# Side-chain recognition between a minibinder and a hemerythrin-like protein

The surface covered by the binder was a largely helical face of a hemerythrin-like domain-containing protein from Gammaproteobacteria. A row of lysines ran beside a nonpolar patch, with polar and acidic groups around the margins.

Target sequence: MHLYTWKKEYSLDVEELDLQHKNLLAMINKLIMFQNESKAIVRRLIDEVIAYAEFHFLSEDNIMMITHYDGFEQHQKVHKMLLKKLRNQYTHYVNGQIELKEIIVFMARWLIDHIIAEQNDRALARYLRSSDKYRNLLTLENSN

Starting minibinder, 63 residues: MTLTAEDLRKMSAEELREVFEETYAAIDDEEDKEDFAKIFKAVENGSDQAIMDLAQVHNLFLN

Predicted complex (target, then binder):
């Protein structure tokens, strides 16, 4: 399985989202690079991807709430469904029901291809770029 | 089959209902079924975010 490269067309022109998407891609690449290590090491790398995906979706949900994004109610439900699916895939891997390659393919499909490459957050990103509340939040943080 | 938001925007209301019913049947968790029904309601109300969400849920459970 080949490593994924960040492409310019993946950028949403929202620094916080782009940084988190780049980190998620990098953690999936680390799992791919070390997939032949011990099962204990591989499981820790999967835990890292899951924990970061949880953080990323929580961070997005919080931004949507703070900025009063109209799509918040239904979009957070998608985050919940994806996290639930990801945790189930991990459980199936630990129980020997699926192989490591299957969970890596699932992660790449959903966290890289669908969220990052297809820009499922494009509407949110467009909203944030024009949001005075979001802009003011960034200004206060950068003033410190 | 992988659907895009672009594919869904081209569909009739009947075709969208068929996608909804196929996806709804594939979801095994009752809470997720209820949440998906709310996403579909937002699609019917013209939400651009919701049509992208519909595509993602469809692909998650059927792809």

The binder's third helix and a nearby loop presented carboxylates to target K77, K80 and K84, while its fourth helix lay across target V78, M81, L82 and W110. Throughout, residues numbered up to 63 are the binder's, and higher numbers are the target's.

All structures and changes in binding were computed, not measured. Each variant was made from, and compared with, the current lead, meaning the best design up to that point.

## F61->P

Binder F61, late in helix 4, rested against target K85. Replacing it with proline was predicted to diminish binding greatly, and the variant could not be placed reliably on the target. Proline lacks both the aromatic ring and a backbone NH, so it may have cost packing and distorted the end of the helix.

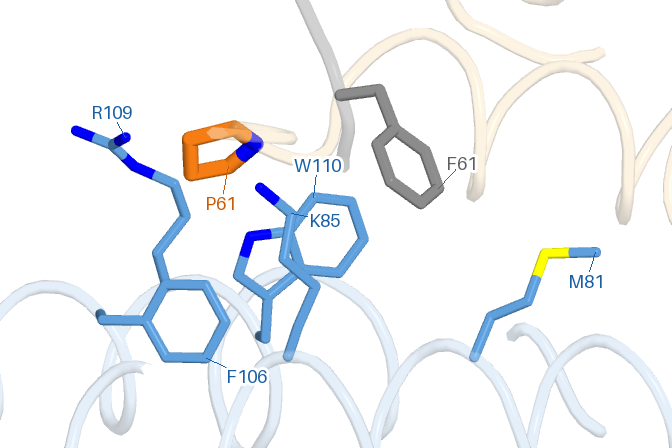
F61->P laid onto the earlier pose, with the old side chain gray, the new one orange, and target M81, K85, F106, R109 and W110 blue. Only one of the repeated predictions is pictured each time, with dashes for its possible hydrogen bonds; some don't hold up in repeat predictions, and the text doesn't count them.

## D48->K, Q49->H and D53->L

In helix 4, D48 grazed target A123, Q49 hydrogen-bonded to Y69 and H75, and D53 bonded to H75 while touching V78. The predicted effect of replacing all three was strongly negative. The binder shifted: K48 found no lasting partner, H49 bonded to target H75 and D121, L53 met Q74 and V78, and binder D35 lost its salt bridge to K80. The displacement may have been costly, but no single substitution could be blamed.

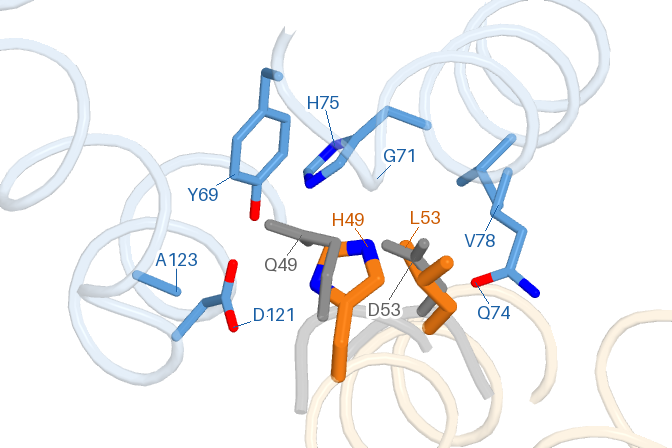
Q49->H and D53->L near target Y69, Q74, H75, V78 and D121.

## D29->G, I39->R and L60->F

Loop residue D29 paired with target K84, I39 in helix 3 touched Q74, and L60 in helix 4 nestled among M81, L82, K85, F106 and W110. Together these substitutions were expected to hurt badly. No dependable pose emerged. Phenylalanine may have crowded the leucine's site, although removing an acid and adding a base near the lysines was another plausible cause.

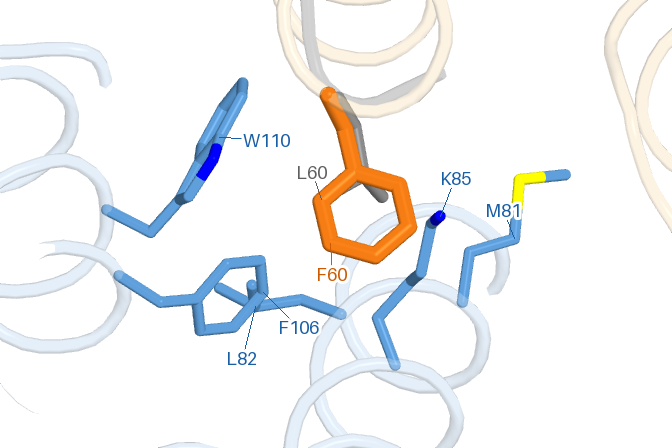
L60->F laid onto the earlier pose among target M81, L82, K85, F106 and W110.

## F36->V

F36 in helix 3 only brushed target M81. Shrinking it to valine left predicted binding about the same, and the substitution was not kept. Valine made equally slight contact, while binder D35 gained packing against M81. The ring apparently contributed little to recognition.

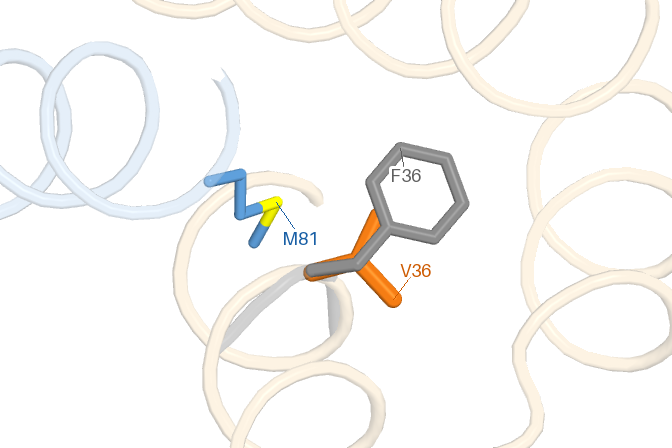
F36->V beside target M81.

## V57->I

Isoleucine added one carbon to V57, a helix 4 residue lying against target M81. No appreciable change in binding was predicted. I57 reached V78 as well as M81, but binder K38 lost its packing on target K77. The site seemed to tolerate the extra bulk without rewarding it, and valine stayed.

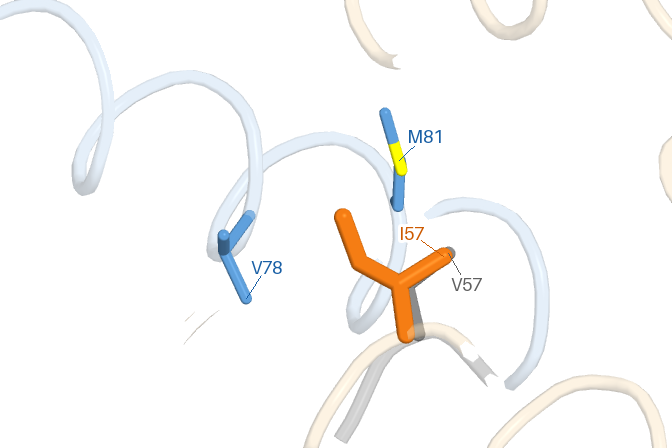
V57->I with target V78 and M81.

## D35->H, F36->Y and D48->H

D35 in helix 3 formed salt bridges with target K77 and K80, whereas F36 and D48 merely skimmed M81 and A123, respectively. This combination was predicted to diminish binding. H35 lay against K77 and M81 without those bridges, Y36 remained marginal, and H48 had no stable contact. Binder E31 also lost its bridge to K80. Weaker charge pairing or the larger ring at position 36 could have been responsible.

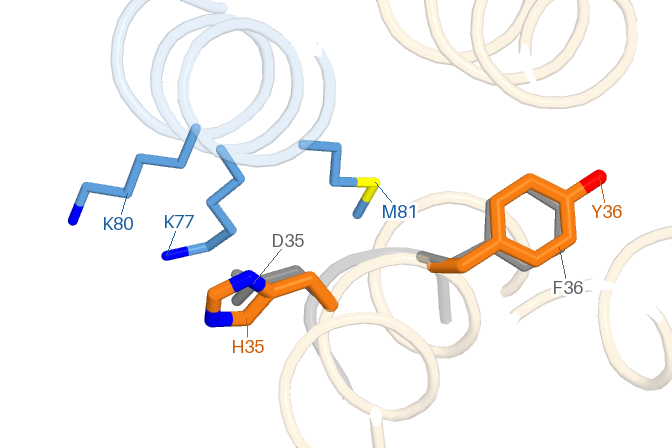
D35->H and F36->Y facing target K77, K80 and M81.

## F61->Y

Tyrosine added a hydroxyl to the binder ring that leaned on target K85. The predicted effect was negative. Y61 still met K85, but packing was lost between binder K38 and target K77, and between binder N59 and target W110. A polar tip may have suited these surroundings poorly, though the local contacts offered no clear explanation.

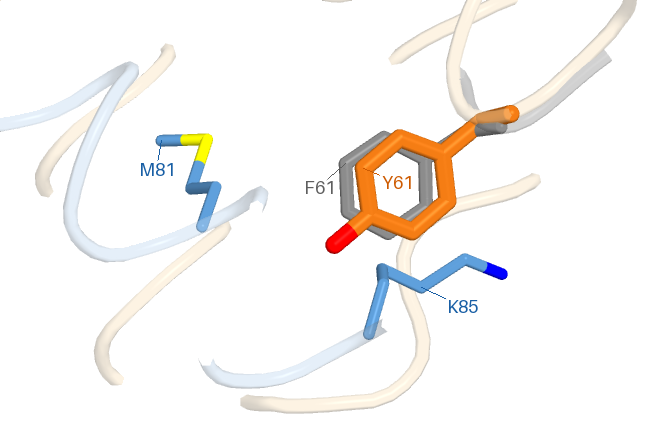
F61->Y next to target M81 and K85.

## D53->A

Binder D53, which hydrogen-bonded to target H75 and lay against H75 and V78, was trimmed to alanine. This was predicted to boost binding, and the variant became the current lead. A53 scarcely reached Q74 and V78. Elsewhere, binder I39 moved from Q74 to K77 and F61 gained contact with M81, although D35 lost its bridge to K77. Stripping water from a carboxylate beside nonpolar V78 had probably cost more than the hydrogen bond repaid.

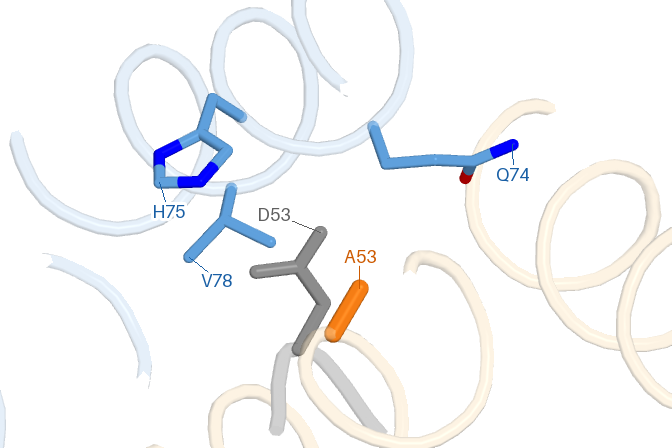
D53->A opposite target Q74, H75 and V78.

## F36->W

With A53 in place, tryptophan replaced binder F36, still only at the fringe of target M81. The substitution was expected to hurt and was dropped. The larger ring gained no contact, so the interface did not explain the result. Since valine had been tolerated, extra bulk may have strained the binder's own packing.

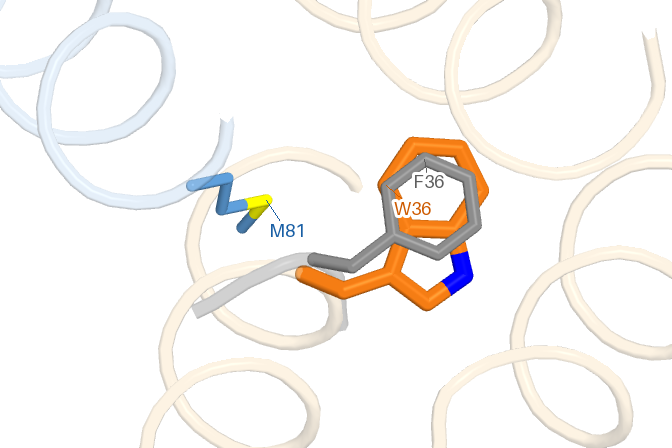
F36->W alongside target M81.

## Q49->H

In the current lead, Q49 hydrogen-bonded to target Y69 and touched Y69 and G71. The predicted effect of histidine was positive, and it was carried forward with A53. H49 lay against target Y69, D70, G71 and Q74, bonding to D70 and the G71 backbone. Binder Q56 also gained a bond to the backbone of H114. A flat ring with polar nitrogens seemed well matched to this junction of loop and helix, a benefit that had not been apparent in the company of K48 and L53.

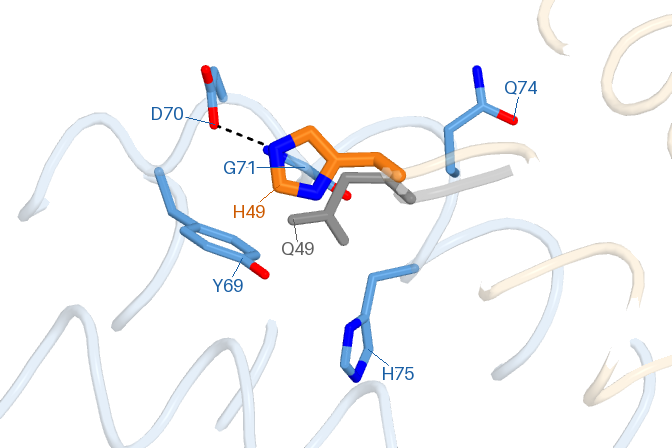
Q49->H with target Y69, D70, G71, Q74 and H75.

## D35->Q, A50->K and L60->D

Binder D35 bridged to target K80, A50 in helix 4 touched Q74, and L60 sat among M81, L82, K85 and H114. Changing all three was predicted to diminish binding severely. The model gave no trustworthy arrangement of the complex. A carboxylate in the nonpolar patch was a likely cause, though the other substitutions also made the binder more positive near the target's lysines.

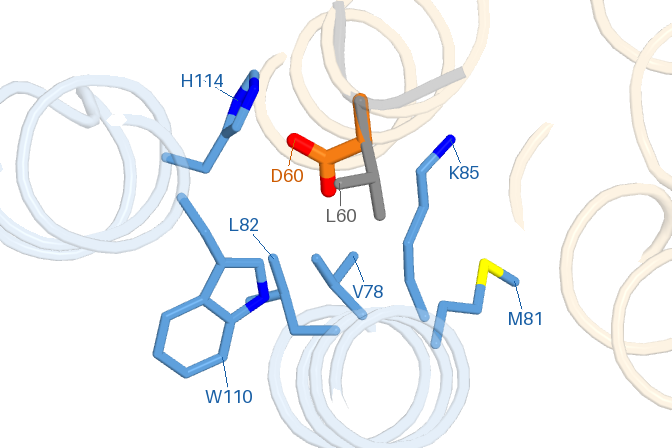
L60->D laid onto the earlier pose among target V78, M81, L82, K85, W110 and H114.

## T2->R

T2, in the binder's N-terminal loop, had no persistent contact with the target. Arginine there was expected neither to help nor to hurt, and the current lead stood. R2 formed a salt bridge with target E118 and a hydrogen bond to the D113 backbone. The cost of ordering a flexible terminus may have offset these gains.

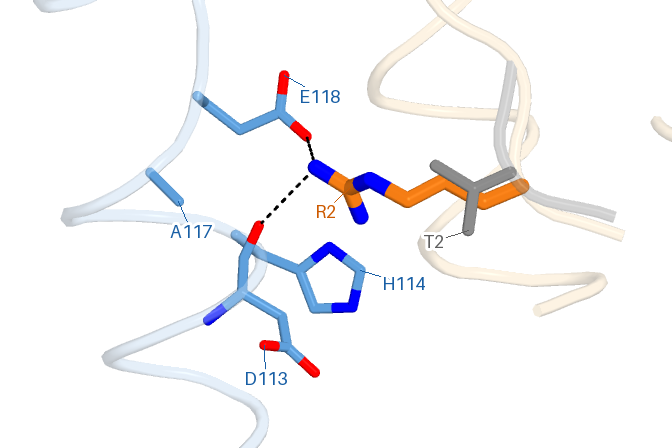
T2->R near target D113, H114, A117 and E118.

## H49->N, A50->G and Q56->S

Three helix 4 residues were made smaller. H49 had engaged target Y69, D70, G71 and Q74, A50 had touched Q74, and Q56 had met V78 and E118 while bonding to H114 and N120. The predicted effect was roughly neutral, and none was retained. N49 still bonded to D70, S56 kept V78 and N120, and binder A53 settled against Q74 as G50 all but lost it. The preserved polar contacts may have cushioned the loss of bulk.

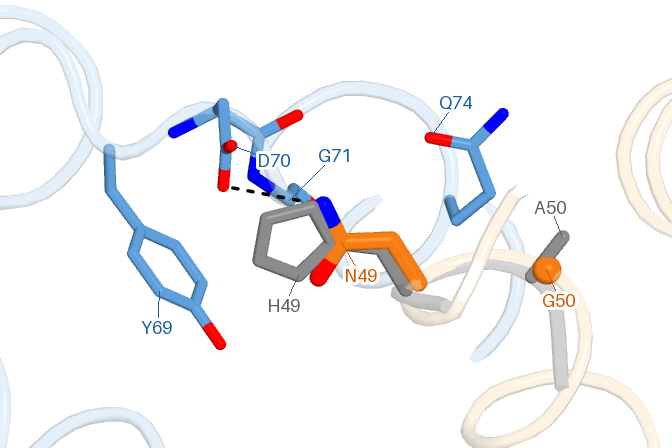
H49->N and A50->G beside target Y69, D70, G71 and Q74.

## T2->R, D35->Y and K38->E

Binder T2 lacked a regular partner, D35 and K38 in helix 3 both lay against target K77, and D35 also bridged to K80. These substitutions were expected to help, and all three entered the current lead.

R2 paired with target E118 and bonded to the backbones of D113 and A117. Y35 spread across K77, K80 and M81, and E38 formed a salt bridge with K77. Because R2 alone had made little difference, the gain probably involved one or both helix 3 substitutions. Lysine offers a hydrocarbon stem for a ring to cover as well as a charged tip for an acid to meet.

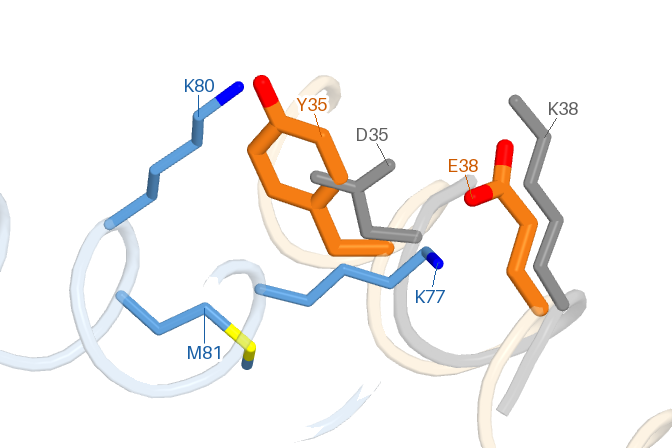
D35->Y and K38->E against target K77, K80 and M81.

## E31->D, H49->Y and Q56->L

E31 in helix 3 now bridged to target K84, H49 bonded to D70 and G71, and Q56 bonded to H114 and N120. Predicted binding hardly moved on replacing them, so the current lead was unchanged. D31 kept the bridge, although binder D32 lost its own to K84. Y49 and L56 preserved the packing without the hydrogen bonds, and L56 also reached target L82. Nonpolar contact may have compensated for the lost bonds.

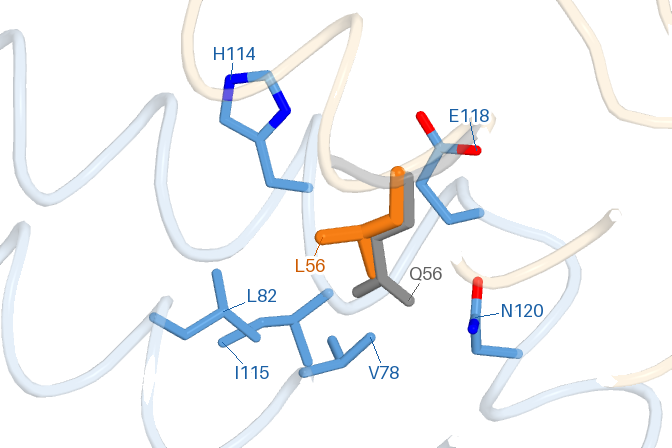
Q56->L among target V78, L82, H114, I115, E118 and N120.

## A5->W, A55->N and N63->Y

A5 in helix 1 and A55 in helix 4 lightly touched target Q119 and E118, respectively, while terminal N63 bonded through its backbone to R109. The predicted effect was large and negative, and the variant was discarded. W5 rested on Q119, N55 stayed peripheral, and Y63 kept the backbone bond. However, binder R2, H49 and Q56 lost bonds to the target backbone, and R2, though newly salt-bridged to D113, approached the like charge of R109. Added bulk at the rim may have disturbed the wider fit.

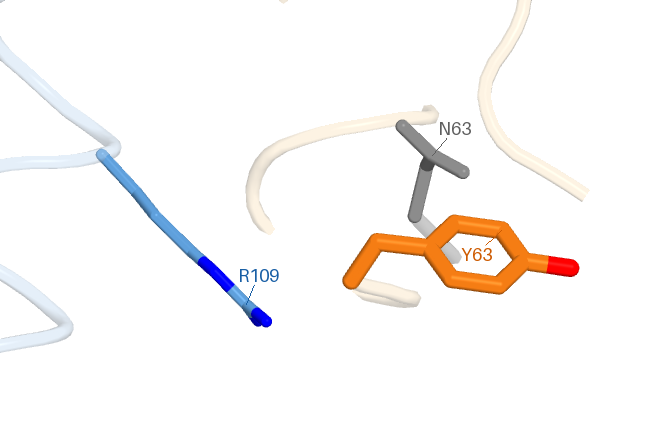
N63->Y beside target R109.

## What the target wanted from a binder

The best design overall carried T2->R, D35->Y, K38->E, Q49->H and D53->A. Together they were predicted to boost binding greatly over the start, with a confidently modelled interface.

Final sequence: MRLTAEDLRKMSAEELREVFEETYAAIDDEEDKEYFAEIFKAVENGSDHAIMALAQVHNLFLN

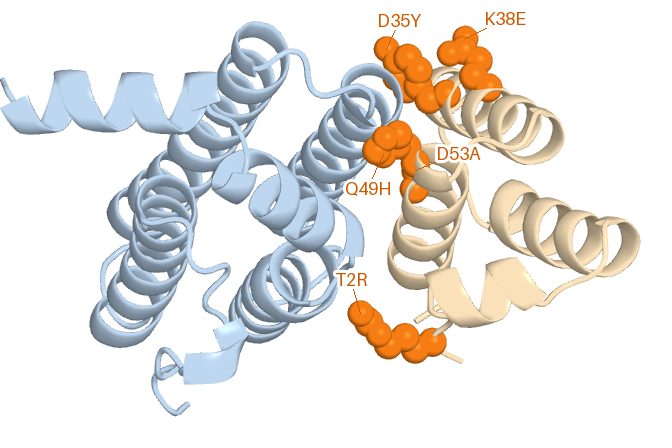
The final complex, with the target pale blue, the binder pale orange, and side chains that differ from the start as orange spheres.

The predictions favored a nonpolar center, with binder V57, L60 and F61 covering target M81, L82 and the stem of K85, and a small, uncharged residue at position 53. Along the lysine row, they favored acids at binder positions 29, 31 and 32 facing K84, and tyrosine at 35 together with glutamate at 38 around K77. Histidine at 49 suited the target's Y69 to Q74 stretch, although positions 49 and 56 accepted both smaller polar and more hydrophobic residues in combination. Arginine at 2 added contacts without a predicted benefit of its own.

The predictions disfavored proline or tyrosine at binder position 61 and tryptophan at 36. They also went strongly against combinations that replaced L60 or enlarged positions 5, 55 and 63 together, although the individual causes in those variants remained unresolved.